Side-chain substitutions in a nanobody against a YlbF family regulator

A protein surface that mixes acidic and hydrophobic side chains poses two problems at once. A binder must cover the nonpolar groups closely enough to displace water, yet leave each carboxylate either solvated or paired with a polar partner. The target here, a YlbF family regulator from Methanothermobacter, presents such a surface across its helices and loops.

Target sequence: MVIDPRFYKEQVEELGIEGIEIDPSSEEEALRILREVEDAIRNLKRIRYNLHMDMRLIRREYLEKMRDPDIRGDVKRRRALMDERDNLLGPYEGVDRIIDTLLEQLEEASIFLREYAGLEIASTEEW

Starting nanobody sequence: EVQLVESGGGLVQPGGSLTLSCAASGSISSSDIMAWYRQAPGKKRELVAIIIGGLVLKYMDSVKGRFTISRDNAKNSVYLQMNSLRAEDTAVYYCAAREASRRSFPYWGQGTLVTVSS

Here is the predicted structure of the unmutated complex.
Amino acid sequence: MVIDPRFYKEQVEELGIEGIEIDPSSEEEALRILREVEDAIRNLKRIRYNLHMDMRLIRREYLEKMRDPDIRGDVKRRRALMDERDNLLGPYEGVDRIIDTLLEQLEEASIFLREYAGLEIASTEEW
Amino acid sequence: EVQLVESGGGLVQPGGSLTLSCAASGSISSSDIMAWYRQAPGKKRELVAIIIGGLVLKYMDSVKGRFTISRDNAKNSVYLQMNSLRAEDTAVYYCAAREASRRSFPYWGQGTLVTVSS
Repeated sequence: MVIDPRFYKEQVEELGIEGIEIDPSSEEEALRILREVEDAIRNLKRIRYNLHMDMRLIRREYLEKMRDPDIRGDVKRRRALMDERDNLLGPYEGVDRIIDTLLEQLEEASIFLREYAGLEIASTEEW
Repeated sequence: EVQLVESGGGLVQPGGSLTLSCAASGSISSSDIMAWYRQAPGKKRELVAIIIGGLVLKYMDSVKGRFTISRDNAKNSVYLQMNSLRAEDTAVYYCAAREASRRSFPYWGQGTLVTVSS
């Protein structure tokens, strides 16, 4: 049994990532915010793992349906099953894209925070 | 590839407010980093605010609490709300963008002038 993809979207929203204020004023503050960012990353990865497990179960179910001897030789029935599978997966793929986008943003924020709090890497451009 | 156009500059009295807009065209994603820079005459260009997605990464110290950067990913636009303006805020303001993987900003707008004067 798979979980409704709206539940996964709600889990992502409940993390409050858009409410994280990064803008550090000190190295100590940057480290504190970095922990918050790292916690958000861990939680997103946990949600994504569960989401991917449900997507895998869906794909496996449809693979088994297409192995049915009554379906194997019937191009029309096989295409219909593939379309049904894809329609079911669509909302999960939507949440997956949201998570990937948030992870990219948070990873860049973590790089910024580490540079601010720790050893700043000299840049050829400061702008 | 990416073109940035600023607007909203003008003449304003000290204590006043302005909203700057930057419209991006081309292939820009919510994971790309966008920023406002400013340059006063005879001075080096300086970072004012920087944002990735909806996450504000940093404000310049002298503008904290007065300026707010925000982003509308649906419109591919970034904004700078400037309140409690001071004479020292007088500058040409530039919008800049870069891909998350880069360390420098390859895309710049032409700038919009903000003058704060009595």

Residues are numbered sequentially along each chain, without an antibody numbering scheme. All complexes are computed models, so every binding outcome is a prediction rather than a measurement. Each variant is made from, and compared with, the best design so far, called the parent.

1. Y59S replaces a CDR2 tyrosine that rests against target D23 and hydrogen-bonds to it through the backbone. The substitution is predicted to leave the nanobody a far weaker binder. The variant cannot be placed reliably on the target. Since serine can offer the same backbone bond, the loss probably involves the ring.

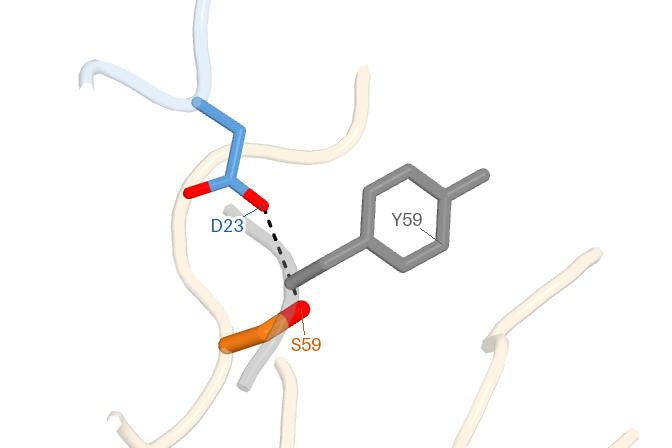
Y59S beside target D23, with the old side chain in gray, the new one in orange and the target in blue. Throughout, dashed lines are the polar contacts of just the one model drawn; the text goes by what most predictions agree on, which may be fewer bonds.

2. L55W changes a CDR2 leucine that lies against target I22 and Q105. The modelled interaction gains strength over the parent. Tryptophan keeps both contacts, reaches target I17, L102 and L106, and hydrogen-bonds to the backbone of I17. The broad indole appears to fill a hydrophobic recess while its NH finds a polar partner. This variant becomes the parent.

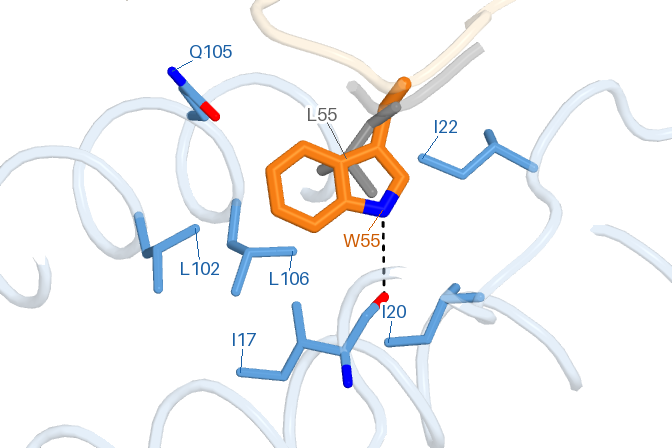
L55W among target I17, I20, I22, L102, Q105 and L106.

3. W55Y exchanges that indole, with its hydrophobic contacts and its bond to target I17, for a phenol. Versus the parent, the variant is predicted to be much the weaker binder. No dependable pose emerges. Aromatic character alone seems insufficient, perhaps because tyrosine has a narrower ring and a differently placed hydrogen-bond donor.

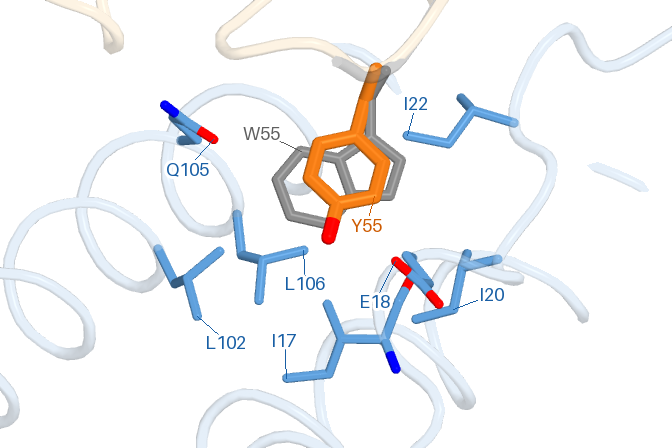
W55Y laid onto the parent's pose, with target I17, E18, I20, I22, L102, Q105 and L106.

4. K58M and R103Y together remove two positive charges. In CDR2, K58 pairs with target D23 and lies against F112 and Y116; in CDR3, R103 pairs with target E115 and touches S123. The substitutions leave a far weaker predicted binder, whose placement is uncertain. Losing salt bridges to an acidic surface is a plausible cause, although the two effects cannot be separated.

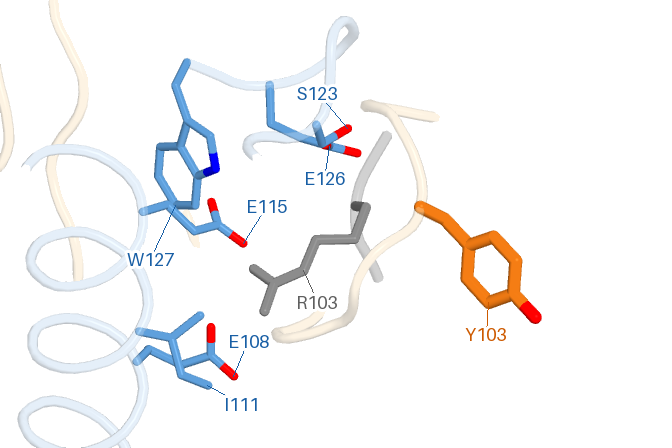
R103Y laid onto the parent's pose, with target E108, I111, E115, S123, E126 and W127.

5. G53Y and S101G alter a CDR2 glycine that grazes target Q105 and a CDR3 serine that grazes target E108. The computed interaction loses much of its strength against the parent, and no convincing complex forms. Tyrosine may crowd the helix, or the new glycine may loosen CDR3.

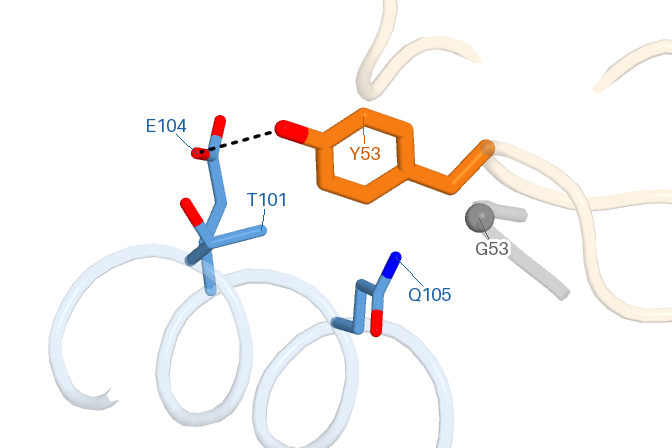
G53Y near target T101, E104 and Q105.

6. A100H and S101L change neighboring CDR3 residues, of which the alanine sits against target E108 and the serine only brushes it. Versus the parent, this variant is expected to be the stronger binder. H100 contacts target E104 and E108 and hydrogen-bonds to the latter, as does the backbone of L101. Better pairing of that carboxylate may explain the gain, which belongs to the two substitutions jointly. Both are carried forward.

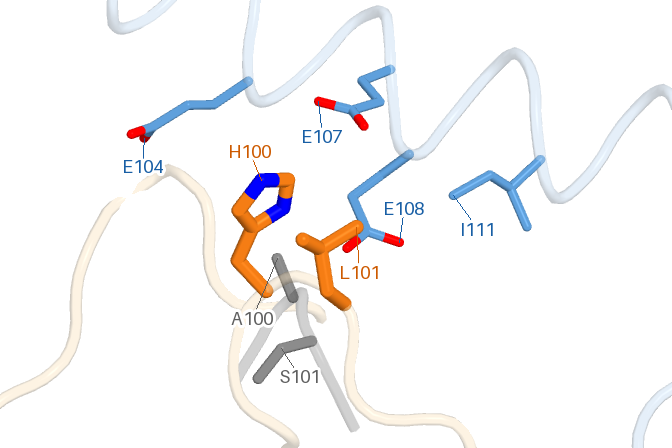
A100H and S101L with target E104, E107, E108 and I111.

7. Y59Q replaces the tyrosine whose backbone still bonds to target D23. The substitution leaves a much weaker binder in the prediction, with no trustworthy pose. Glutamine serves no better than serine, suggesting that the ring helps hold this stretch of binder backbone in position.

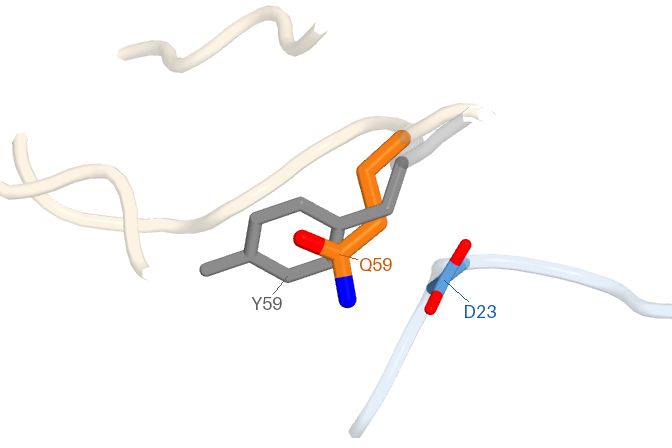
Y59Q laid onto the parent's pose, beside target D23.

8. R103K changes an arginine that, in the current parent, only skims target S123 and E125. The modelled interaction keeps about the strength of the parent. Lysine retains the charge and makes a backbone hydrogen bond to target S123, apparently too peripheral to matter. The parent keeps arginine.

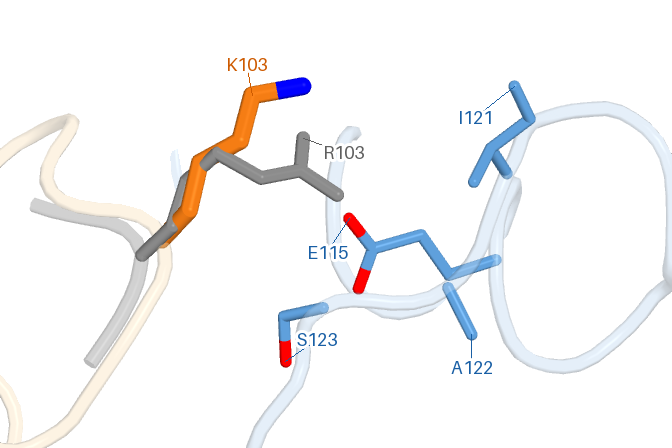
R103K with target E115, I121, A122 and S123.

9. R103Q removes the charge from the same lightly engaged position. Versus the parent, the variant is predicted to be about an equally good binder. Glutamine likewise skims target S123 and E125, so a positive charge here seems dispensable in this background. The parent is unchanged.

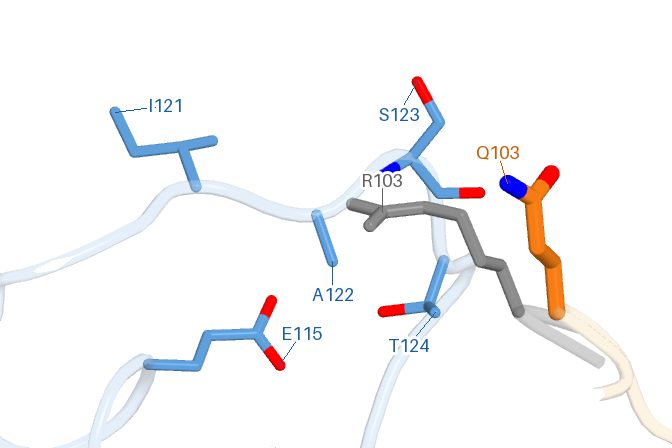
R103Q with target E115, I121, A122, S123 and T124.

10. G53N adds a side chain to the glycine at the edge of target Q105. The substitution is predicted to leave a far weaker binder. Asparagine settles against Q105, but binder S30 loses its backbone bond to that residue, and binder W55 loses its bond to target I20 and its contact with L102. A side chain here seems to displace its neighbors, which would also fit the variant containing G53Y.

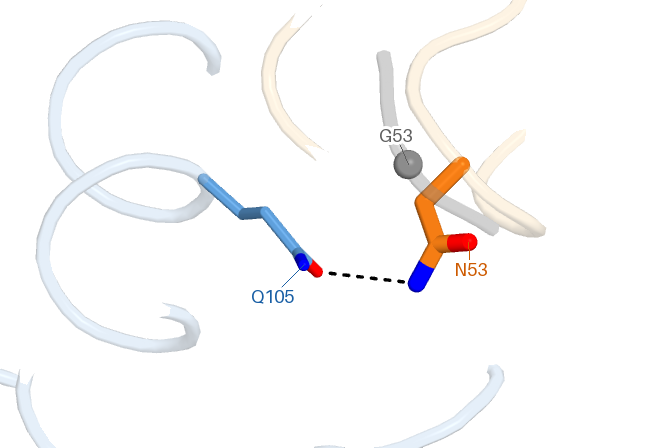
G53N beside target Q105.

11. I52N puts a polar amide in place of a CDR2 isoleucine lying across target Q105 and E108. The computed interaction loses strength against the parent. Asparagine touches Q105 and bonds to its backbone, but the E108 contact disappears, as does a hydrogen bond from binder S30 to Q105. The new bond probably fails to repay those losses and the cost of desolvating an amide.

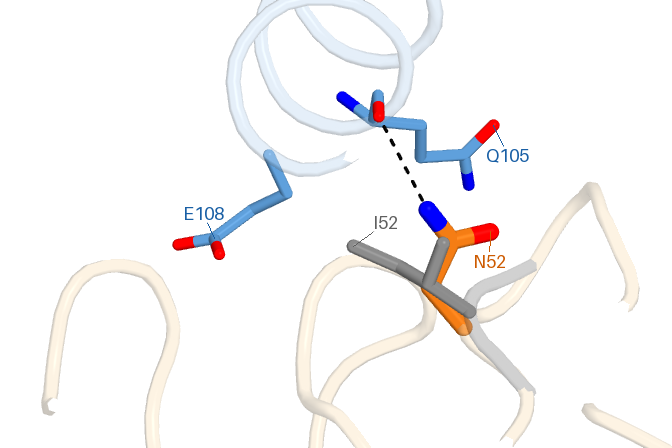
I52N with target Q105 and E108.

12. H100P replaces the histidine that touches target E104 and hydrogen-bonds to E108. Versus the parent, the variant is expected to be the weaker binder. Proline scarcely reaches E108, and the salt bridge from binder K58 to target D23 is also lost. Proline donates no hydrogen bond and restricts the backbone, either of which could contribute.

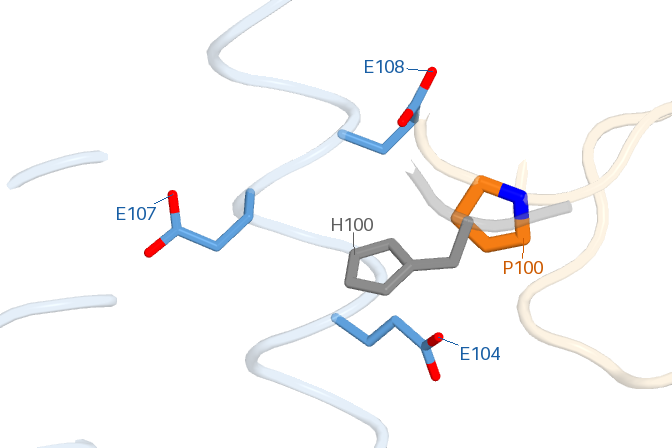
H100P with target E104, E107 and E108.

13. S31T and Y59W enlarge a CDR1 serine that hydrogen-bonds to target E104 and the tyrosine whose backbone bonds to target D23. Together they leave a far weaker predicted binder. The nanobody adopts a different pose, in which T31 only brushes target T101, E104 and Q105, and W59 has no persistent partner. Either larger residue might be responsible, even though each keeps its chemical class.

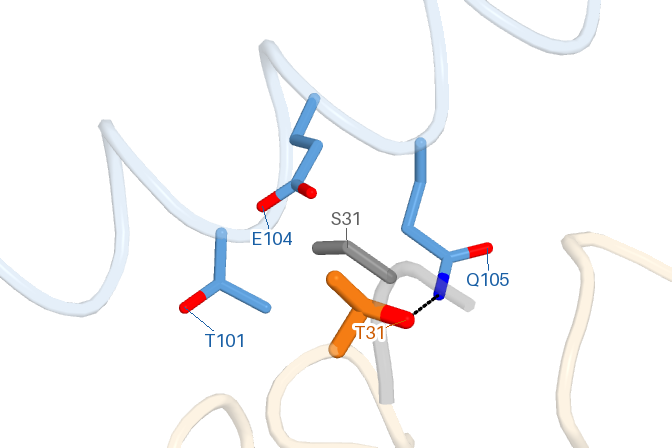
S31T with target T101, E104 and Q105.

14. S30T adds a methyl group to a CDR1 serine that bonds to target Q105 through both backbone and side chain. The modelled interaction holds roughly the parent's strength. Threonine makes both bonds, suggesting that the hydroxyl does the same work and the methyl adds little. Serine is retained.

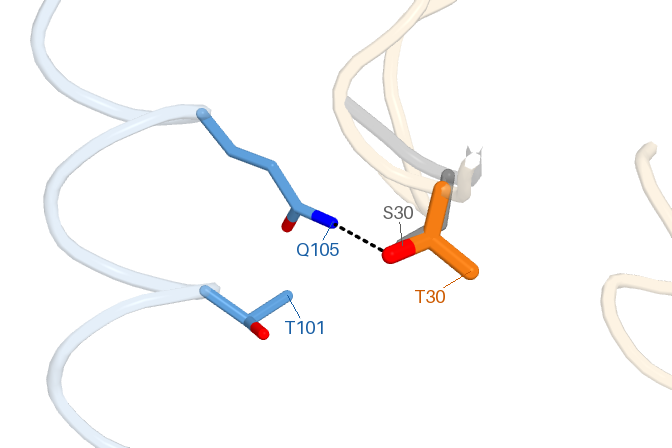
S30T with target T101 and Q105.

15. W55R replaces the tryptophan, which in this parent contacts target E18, I22, L102, Q105 and L106 and bonds to the backbone of I20. Versus the parent, the variant is computed to be much the weaker binder, and it finds no well-defined pose. Arginine is large and can donate hydrogen bonds, but its charge probably suits this mostly hydrophobic recess poorly, despite the nearby glutamate.

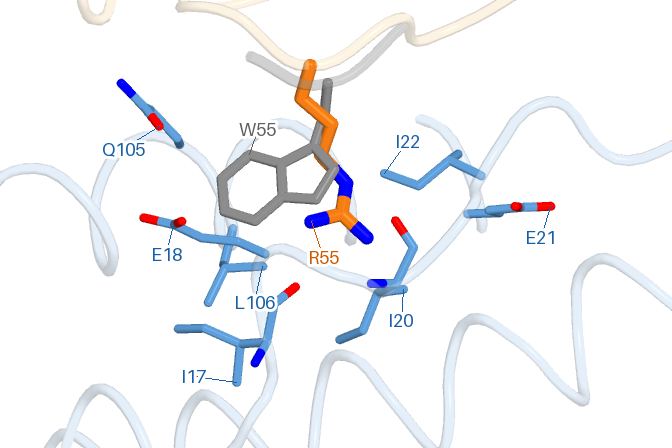
W55R laid onto the parent's pose, with target I17, E18, I20, E21, I22, Q105 and L106.

16. F105N changes a binder CDR3 phenylalanine that has no lasting contact with the target. The substitution is predicted to leave a stronger binder. Asparagine has no lasting contact either, so direct interactions do not explain the result. Elsewhere, binder R98 meets target W127 and binder L101 meets target I111 and F112, while binder I33 and H100 lose their contacts with target E108 and E104, respectively. CDR3 may have settled into a more favorable shape. This variant becomes the parent.

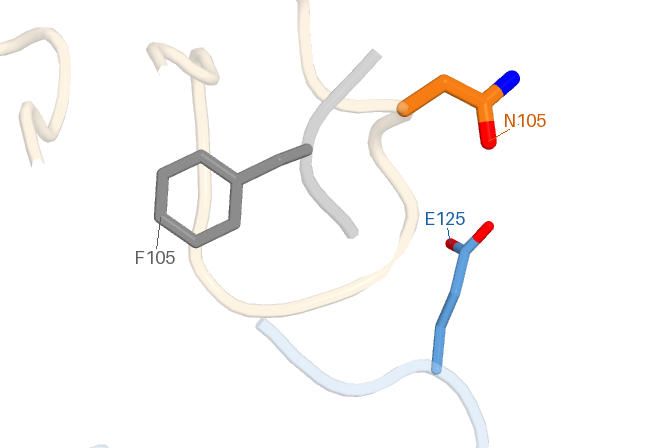
F105N near target E125, with the old binder laid onto the new pose.

17. I52V trims one carbon from the isoleucine spanning target Q105 and E108. The predicted interaction loses a great deal of strength against the parent. With no reliable pose, contacts cannot account for so large an effect. Taken with I52N, it suggests that this position needs reach as well as nonpolar character.

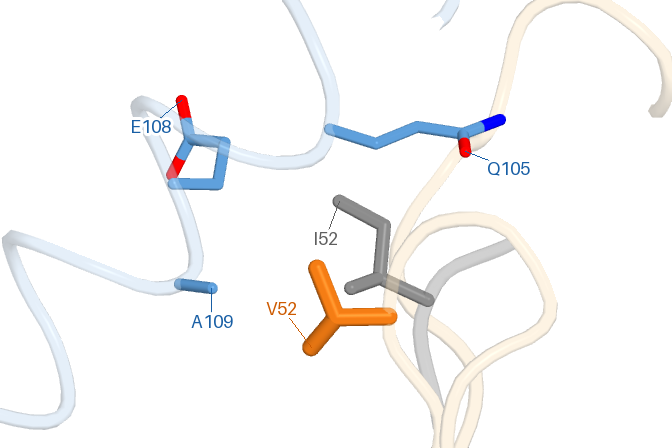
I52V laid onto the parent's pose, with target Q105, E108 and A109.

18. W55L and L101G shrink two binder residues. W55 fills the recess and bonds to the backbones of target I17 and I20, while L101 contacts target I111 and F112 and bonds through its backbone to E108. Versus the parent, the variant is expected to be the weaker binder. L55 touches only target I22, G101 hardly reaches E108, and binder R102 loses its salt bridge to target E120, although binder H100 regains target E104. Reduced packing at either site could contribute, and the parent is retained.

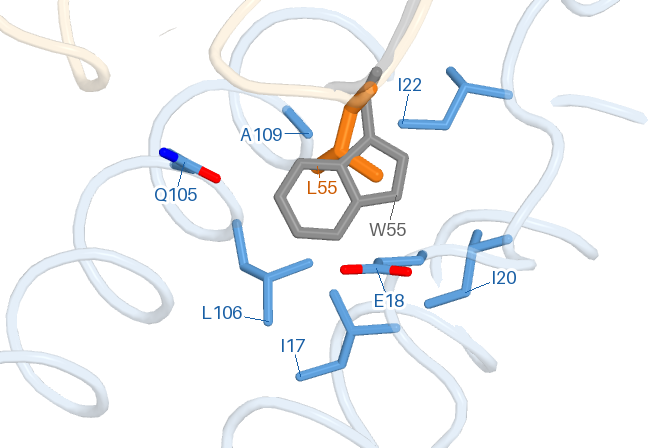
W55L with target I17, E18, I20, I22, Q105, L106 and A109.

The best design of the series carries L55W, A100H, S101L and F105N. It is predicted to bind far better than the starting nanobody, and its interface is modelled with confidence.

Final sequence: EVQLVESGGGLVQPGGSLTLSCAASGSISSSDIMAWYRQAPGKKRELVAIIIGGWVLKYMDSVKGRFTISRDNAKNSVYLQMNSLRAEDTAVYYCAAREHLRRSNPYWGQGTLVTVSS

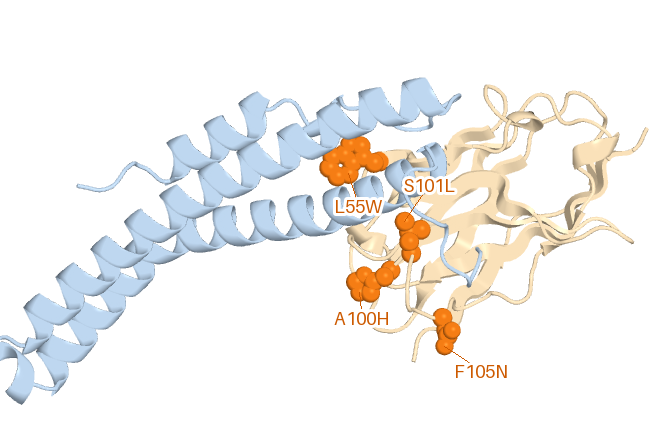
The whole final complex, with the target in pale blue, the binder in pale orange and the side chains that differ from the start as orange spheres.

The predictions favor a binder whose CDR2 fits the target closely. Tryptophan is preferred at 55, where it covers target I17, I22, L102 and L106 and bonds to nearby backbone. Isoleucine is preferred at 52, glycine at 53 and tyrosine at 59. Binder L57 and K58 cover target F112, while target D23 is held by the backbones of binder L57 and Y59 and the charges of K58 and K64.

Around this core, the models favor polar partners for the target's helical face: a small hydroxyl residue at binder position 30 for Q105, serine at 31 for E104, and the H100 and L101 pair for E108, with the leucine also covering target I111 and F112. Binder R102 pairs with target E115 and E120, and binder I33, A35, Y37 and R98 surround target W127, although no substitution tests these positions. Binder position 103 accepts lysine or glutamine, and 105 does better with asparagine than with phenylalanine. The predictions disfavor a smaller or charged residue at 55, a shorter or polar one at 52, added bulk at 53, proline at 100, and replacement of the tyrosine at 59.